Designing a Minibinder Against a Bacillaceae ASCH Domain Protein

An arginine on a strand gives this site its character, placing a positive charge among tyrosine, isoleucine and leucine side chains. More basic residues line a nearby helix, and a loop presents a proline. The target is an ASCH domain-containing protein from Bacillaceae, and the binder is a helical miniprotein of 64 residues. All structures and effects on binding described here are computed, not measured.

Target sequence: MIHFMGLNENPFQLIRQGDKLYEIRLNDTKRKRLRKGDQIEFTCLPDKRETLLVDILDLRTFVSFDQLFKTIPKEDLAKENCSHEELLNSTYQIYTKEQENKWGALAIQISLSSRFFPLRTIFSS

Starting binder: NPGRPSPERRAAYQERVDELNDLRENISMIIIYYGGAEALQRLRPIIDAAIEEAVRRAARRYLN

Co-folded model of the target and the binder:
Amino acid sequence: MIHFMGLNENPFQLIRQGDKLYEIRLNDTKRKRLRKGDQIEFTCLPDKRETLLVDILDLRTFVSFDQLFKTIPKEDLAKENCSHEELLNSTYQIYTKEQENKWGALAIQISLSSRFFPLRTIFSS
Amino acid sequence: NPGRPSPERRAAYQERVDELNDLRENISMIIIYYGGAEALQRLRPIIDAAIEEAVRRAARRYLN
């Protein structure tokens, strides 16, 4: 199944470059439908001229973004130069604490989708 | 006096709510891109009110 999400240009390019391995979202009703093995098509914001297709490798839920950032390595978020407080402050620019309390936080482990599967799927048949 | 909504109407309502939450998220990201956190803080009450009204309209349309 393919899911659709918007993403600002900087995190979009970090995923394209292979530097960002996790995307962070509120675990709202739409995100609760994500499943391991599904795909996400990210649309680059604000101009919506580019898209990027990724595979969902894993889904991890947390009661809060505080707990999420204590668990997911900053390097895998491409945020190694940010403090824990800076990560929380930037997240709360988009999500309220009321939304966090209602839904919780979601870490989505992703990788770029490939046209070629592992060797056993590419064999000439 | 609304009747009991069918599973199909409940699903349509939820799909609309998901669309509206996506819109809220994308609008917030776009505002941050152009005007930063300060711009979003000023606009958040307006955005939230508009989304909440659209959710109420969806409830009336699909659950009544």

The binder's first helix makes most of the contacts. Its Asp18, Asp22 and Glu25 face the target's basic Arg25, Lys30, Arg31 and Arg33, while its later turns cover target Leu45 and Pro46. The second helix reaches the target loop around Gln93 and Ile94. Each variant is made from the best design so far, called the baseline, and is compared with it.

1. R44K changes an arginine in the binder's second helix that hydrogen-bonds to the backbone of target Gln93 and Ile94 and rests against Thr96. This variant is predicted to bind more tightly than the starting design. Lys44 only grazes target Gln93 and Ile94, so the contacts do not explain the gain. R44K is carried forward.

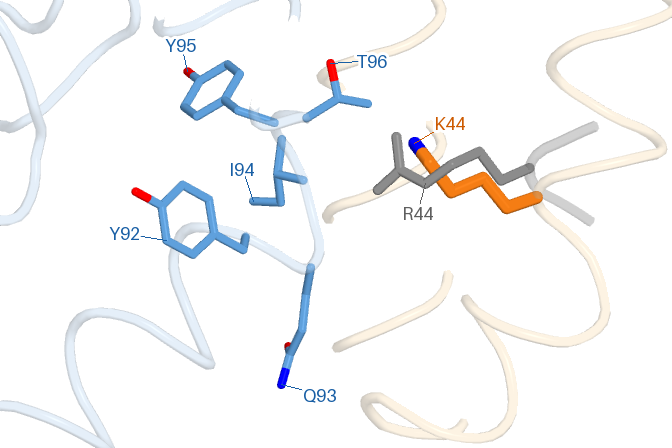
R44K is shown with the old side chain in gray, the new one in orange, and target residues including Gln93, Ile94 and Thr96 in blue. Each close-up shows one of several predicted models, with close polar atoms joined by dashes; the discussion ignores those that don't recur across predictions.

2. M29I and I32A alter two hydrophobic residues of the first helix. Binder Met29 lies against target Leu45 and makes a backbone hydrogen bond with Asn8, while binder Ile32 touches target Ile94. If both swaps are made, the binder is expected to bind far worse. Ile29 keeps the methionine's contacts and adds target Ile94, but Ala32 hardly reaches the target, and binder Tyr33 loses its contacts with target Glu9 and Pro46. The end of the helix may sit less well, though either swap could be responsible. Neither is kept.

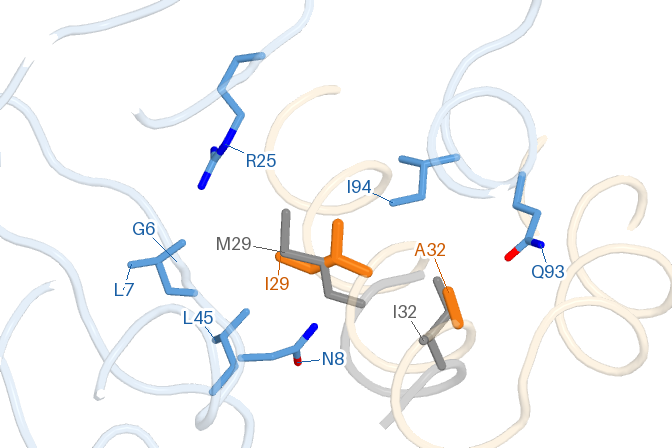
M29I and I32A are shown with target Asn8, Leu45, Gln93 and Ile94.

3. M29I now comes alone, replacing the same methionine beside target Asn8 and Leu45. Predicted binding deteriorates sharply. No reliable pose emerges, so the new contacts are unknown, but the swap is evidently enough to harm this baseline without I32A. Isoleucine branches close to the backbone and may adapt less easily than methionine to its present neighbours. The baseline is unchanged.

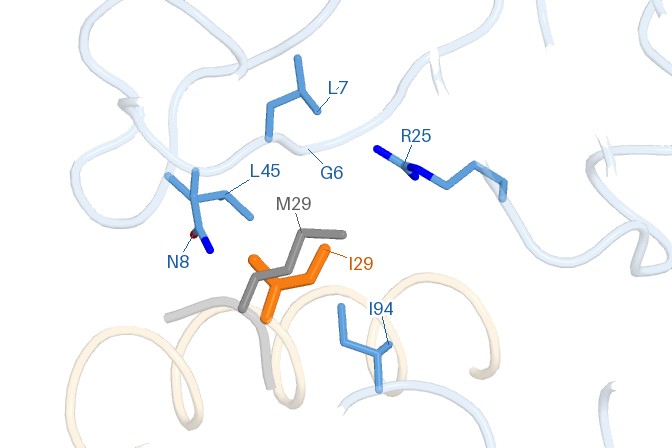
M29I is shown with target Leu7, Asn8, Leu45 and Ile94.

4. D22S and I30A replace an aspartate that forms a salt bridge with target Lys30 and an isoleucine that covers target Leu45 and Pro46. In short, the prediction is much worse binding. The binder cannot be placed with confidence. Losing a charge pair and shrinking a hydrophobic contact are both plausible causes, and this variant cannot separate them. Both swaps are dropped.

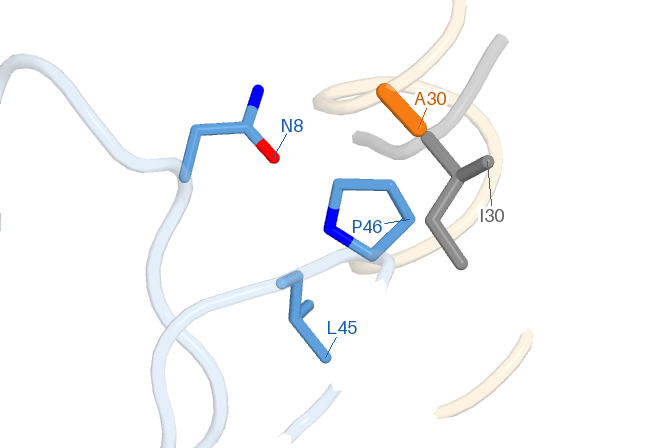
I30A is shown with target Asn8, Leu45 and Pro46.

5. E25F is paired with M29I. Binder Glu25 forms salt bridges with target Arg25 and Arg31, and both touches and hydrogen-bonds to Tyr95; binder Met29 meets target Asn8 and Leu45. If these swaps are applied, predicted binding goes up. Phe25 lies against target Arg25, Ile94 and Tyr95, and Ile29 fits among target Leu7, Asn8 and Leu45, keeping the backbone hydrogen bond. Binder Tyr33 loses its hydrogen bond to target Glu9. An aromatic ring can stack on arginine while covering nonpolar neighbours, which may be worth more here than the salt bridges. Comparison with variant 3 shows that E25F helps when Ile29 is present, but whether Ile29 itself helps is unknown. Both swaps join the baseline.

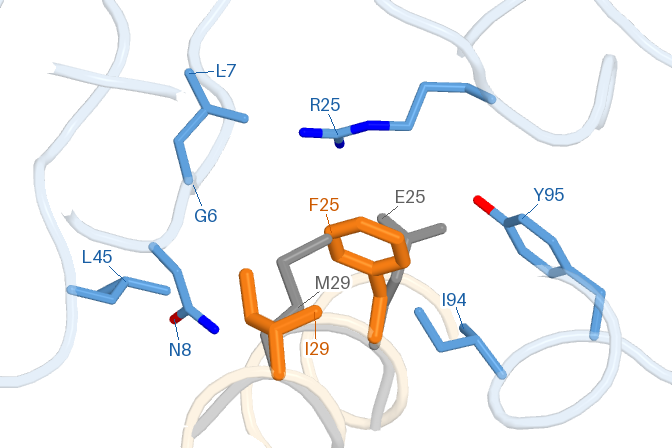
E25F and M29I are shown with target Leu7, Asn8, Arg25, Leu45, Ile94 and Tyr95.

6. D18P and I30L affect well-separated turns of the first helix. Binder Asp18 touches target Thr29 and Lys30 and pairs with Arg33, while binder Ile30 sits on target Leu45 and Pro46. This variant is predicted to bind far less tightly than the baseline, and its pose is uncertain. Proline removes the charge and tends to break helices, which makes it a natural suspect, but the different shape of leucine may matter too. Neither swap is retained.

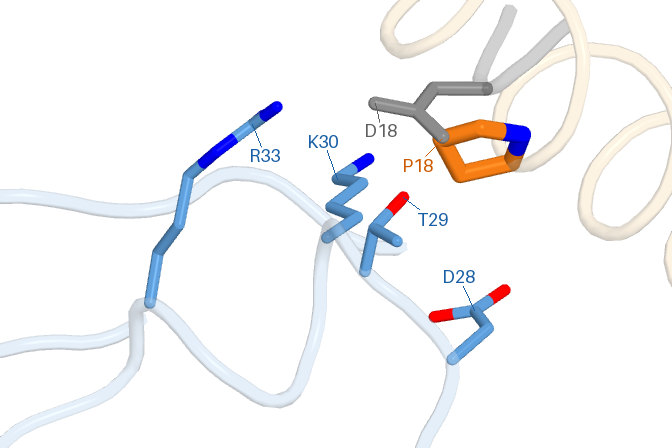
D18P is shown with target Asp28, Thr29, Lys30 and Arg33.

7. D22A and L40V shorten one side chain on each helix. Binder Asp22 now pairs with target Lys30 and Arg31, though it lies near the like charge of target Asp28. Binder Leu40 contacts target Gln93. With these swaps, the binder is expected to bind much worse, and no dependable complex is modelled. Any relief of repulsion seems to be outweighed by the lost salt bridges, the smaller side chain at position 40, or both. The baseline stands.

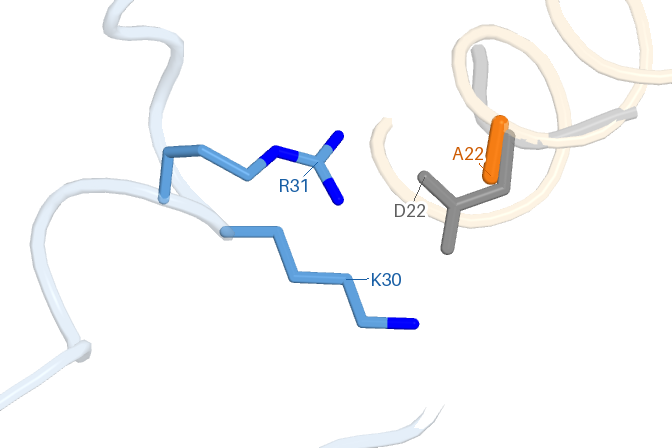
D22A is shown with target Lys30 and Arg31, with the variant laid onto the baseline's pose.

8. Y33I replaces a binder tyrosine that leans on target Pro46. Computed binding deteriorates greatly. Without a trustworthy pose, contacts cannot explain the loss. One possibility is that a wholly nonpolar side chain, branched next to the backbone, is a poor match for a spot near the target's polar Asn8 and Glu9. The swap is discarded.

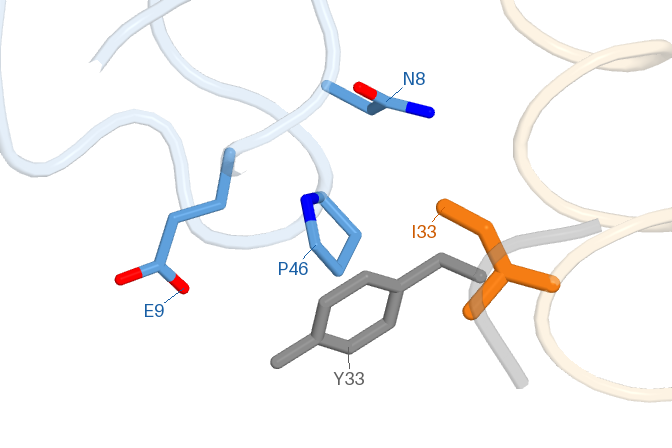
Y33I is shown with target Asn8, Glu9 and Pro46.

9. N26I changes a binder asparagine that rests against target Leu45. Put briefly, far weaker binding is predicted. The binder's placement is unresolved, leaving the cause open. Isoleucine may be the wrong shape for the space, or the amide may play a role that the contacts do not reveal. A hydrophobic neighbour does not always call for a hydrophobic partner. Asn26 stays.

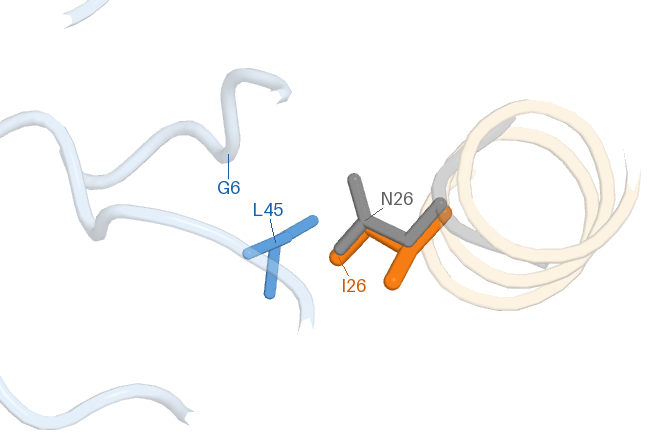
N26I is shown with target Gly6 and Leu45.

10. Y33H puts a smaller ring in place of the tyrosine that touches target Pro46. If this swap is applied, predicted binding stays about flat. His33 also rests on Pro46, which suggests that another flat, polar side chain can do the same job without tyrosine's size or hydroxyl group. With no clear gain, the baseline keeps Tyr33.

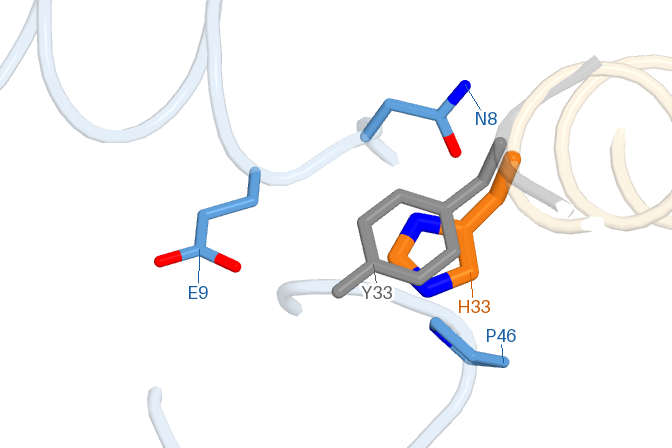
Y33H is shown with target Asn8, Glu9 and Pro46.

11. F25H and I32V change two binder residues that share target Ile94, with Phe25 also covering target Arg25 and Tyr95. This variant is modelled as binding much less tightly than the baseline, and it has no well-defined pose. Histidine is smaller and more polar than phenylalanine, and valine is shorter than isoleucine, so either could weaken the nonpolar cover over Ile94. Neither is adopted.

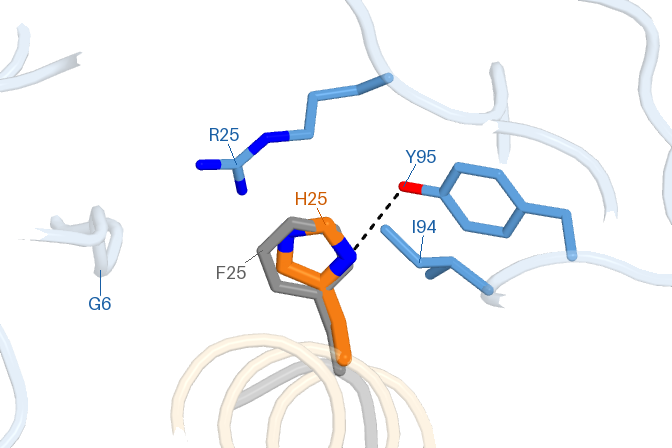
F25H is shown with target Gly6, Arg25, Ile94 and Tyr95.

12. D22E and F25S lengthen the acid that pairs with target Lys30 and Arg31 and replace the ring that meets target Arg25, Ile94 and Tyr95. If both are made, the binder is predicted to bind far worse. Its position on the target is uncertain. Serine probably cannot fill the space left by the ring, although the longer acid could also misalign the salt bridges. The baseline remains as it is.

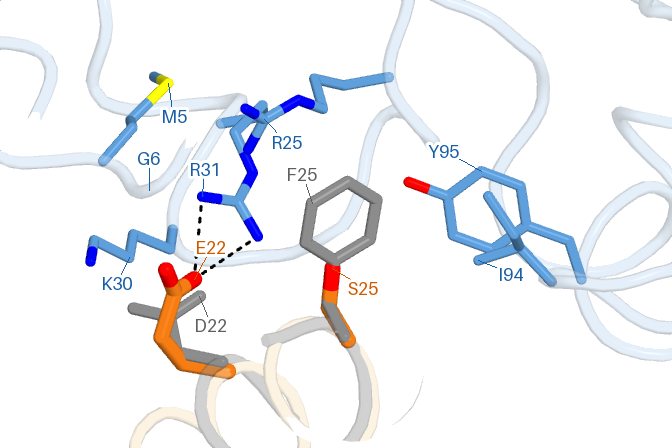
D22E and F25S are shown with target Arg25, Lys30, Arg31, Ile94 and Tyr95.

13. D18H and Y34E remove one acid and introduce another. Binder Asp18 pairs with target Arg33 and touches Thr29 and Lys30, while binder Tyr34 lies on target Pro46. Modelled binding deteriorates steeply, with no convincing arrangement of the complex. Histidine cannot replace the negative charge, and glutamate offers proline no ring to stack against, so either swap may be at fault. Both are set aside.

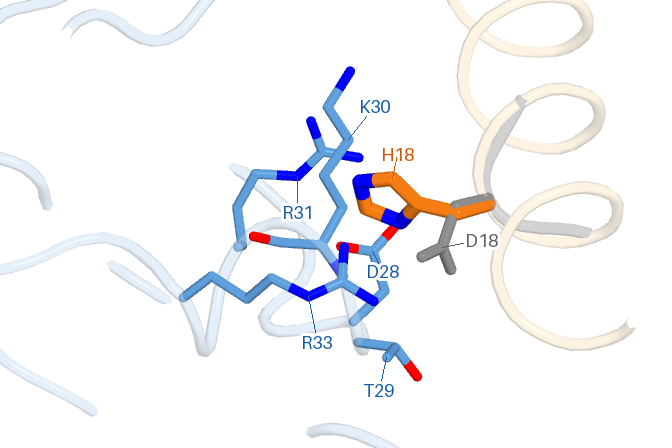
D18H is shown with target Thr29, Lys30 and Arg33, with the variant laid onto the baseline's pose.

14. R24I and K44L exchange two basic residues for hydrophobic ones. Binder Arg24 just brushes target Gln99, and binder Lys44 has only glancing contact with target Gln93, Ile94 and Thr96. The short version is that much worse binding is expected. No secure pose is found, and such faint original contacts do not explain so large a loss. An effect on the binder's own fold or charge balance is possible. The pair is not carried forward.

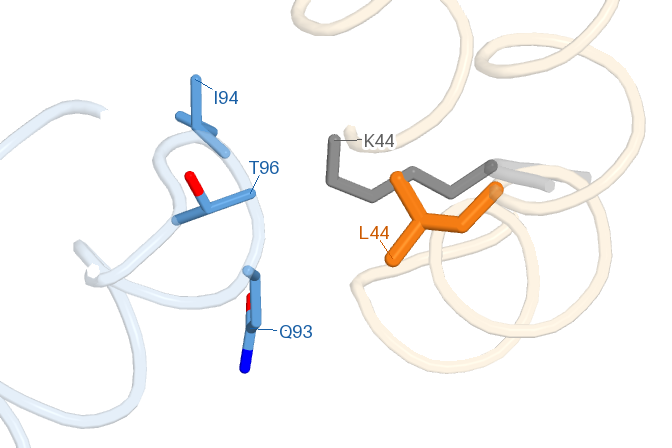
K44L is shown with target Gln93, Ile94 and Thr96, with the variant laid onto the baseline's pose.

15. D22E and F25E lengthen the acid facing target Lys30 and Arg31 and return glutamate to the position beside target Arg25, Ile94 and Tyr95. If these swaps are applied, predicted binding goes down sharply, and the pose is unreliable. The variant recreates the Glu25 and Ile29 pairing that fares poorly in variants 2 and 3. That is consistent with a need for the ring, although D22E may contribute. Both swaps are rejected.

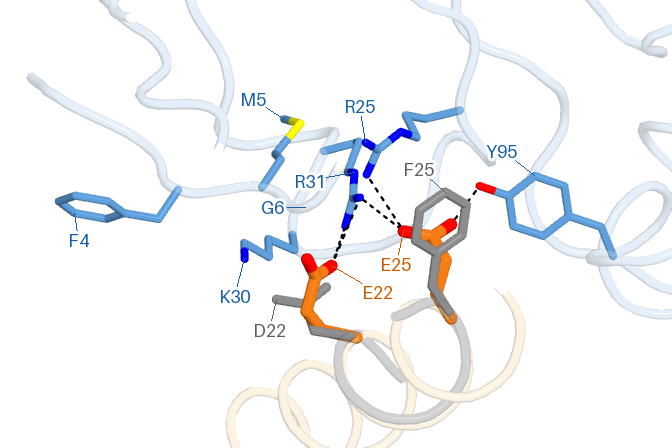
D22E and F25E are shown with target Arg25, Lys30, Arg31 and Tyr95.

16. Y33Q and K44L replace the tyrosine on target Pro46 and the lysine that skims target Gln93, Ile94 and Thr96. This variant is predicted to bind more tightly than the baseline. The new side chains make little contact, Gln33 with target Asn8 and Leu44 with target Gln93 and Ile94. Elsewhere, binder Arg24 gains a hydrogen bond to the backbone of target Ile94, and binder Ser28 settles against the same residue. The gain may therefore come from closer seating on that loop, though neither swap can be credited alone. Since Leu44 is tolerated here, R24I becomes the likelier culprit in variant 14. Both swaps are kept.

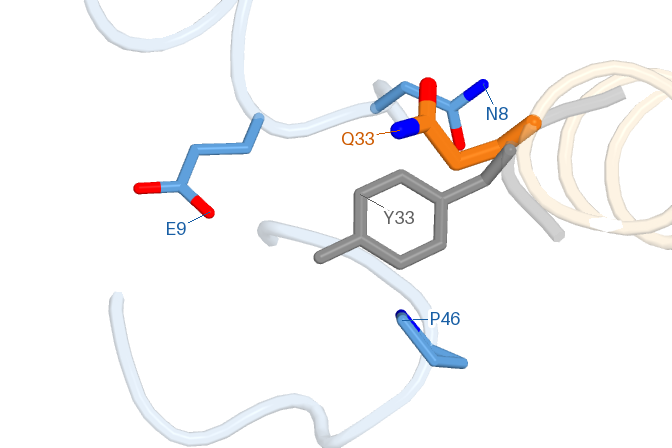
Y33Q is shown with target Asn8, Glu9 and Pro46.

Variant 16 is the best design overall. It differs from the start by E25F, M29I, Y33Q and R44L, has a confidently modelled interface, and is predicted to bind far better than the starting design.

Final binder: NPGRPSPERRAAYQERVDELNDLRFNISIIIIQYGGAEALQRLLPIIDAAIEEAVRRAARRYLN

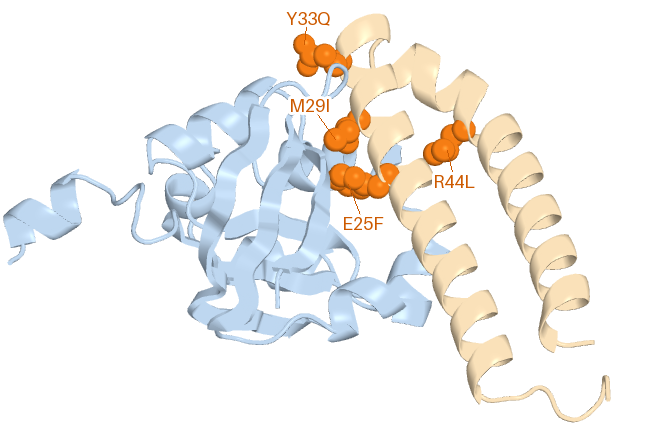
The final complex is shown with the target in pale blue, the binder in pale orange, and the side chains that differ from the start as orange spheres.

For this target, the predictions favour a helix that presents acids first, then an aromatic ring, then a hydrophobic patch. Binder Asp18 and Asp22 pair with target Lys30, Arg31 and Arg33, although neither acid is tested alone. Binder Phe25 covers target Arg25, Ile94 and Tyr95, and binder Ile29 is favoured only in its company. Binder Asn26, Ile30 and Tyr34 cover target Leu45 and Pro46, while binder Arg24, Ser28, Ile32 and Leu40 gather around target Ile94. Binder position 33 accepts side chains with a polar group (tyrosine, histidine or, alongside Leu44, glutamine), and position 44 needs little direct contact.

The predictions argue against isoleucine at binder positions 26 and 33. With less certainty, because the swaps come in pairs, they also argue against removing the acids at 18 and 22, placing proline in the helix, trimming the hydrophobic contacts, replacing Arg24 with isoleucine, or trading Phe25 for a small, polar or charged residue.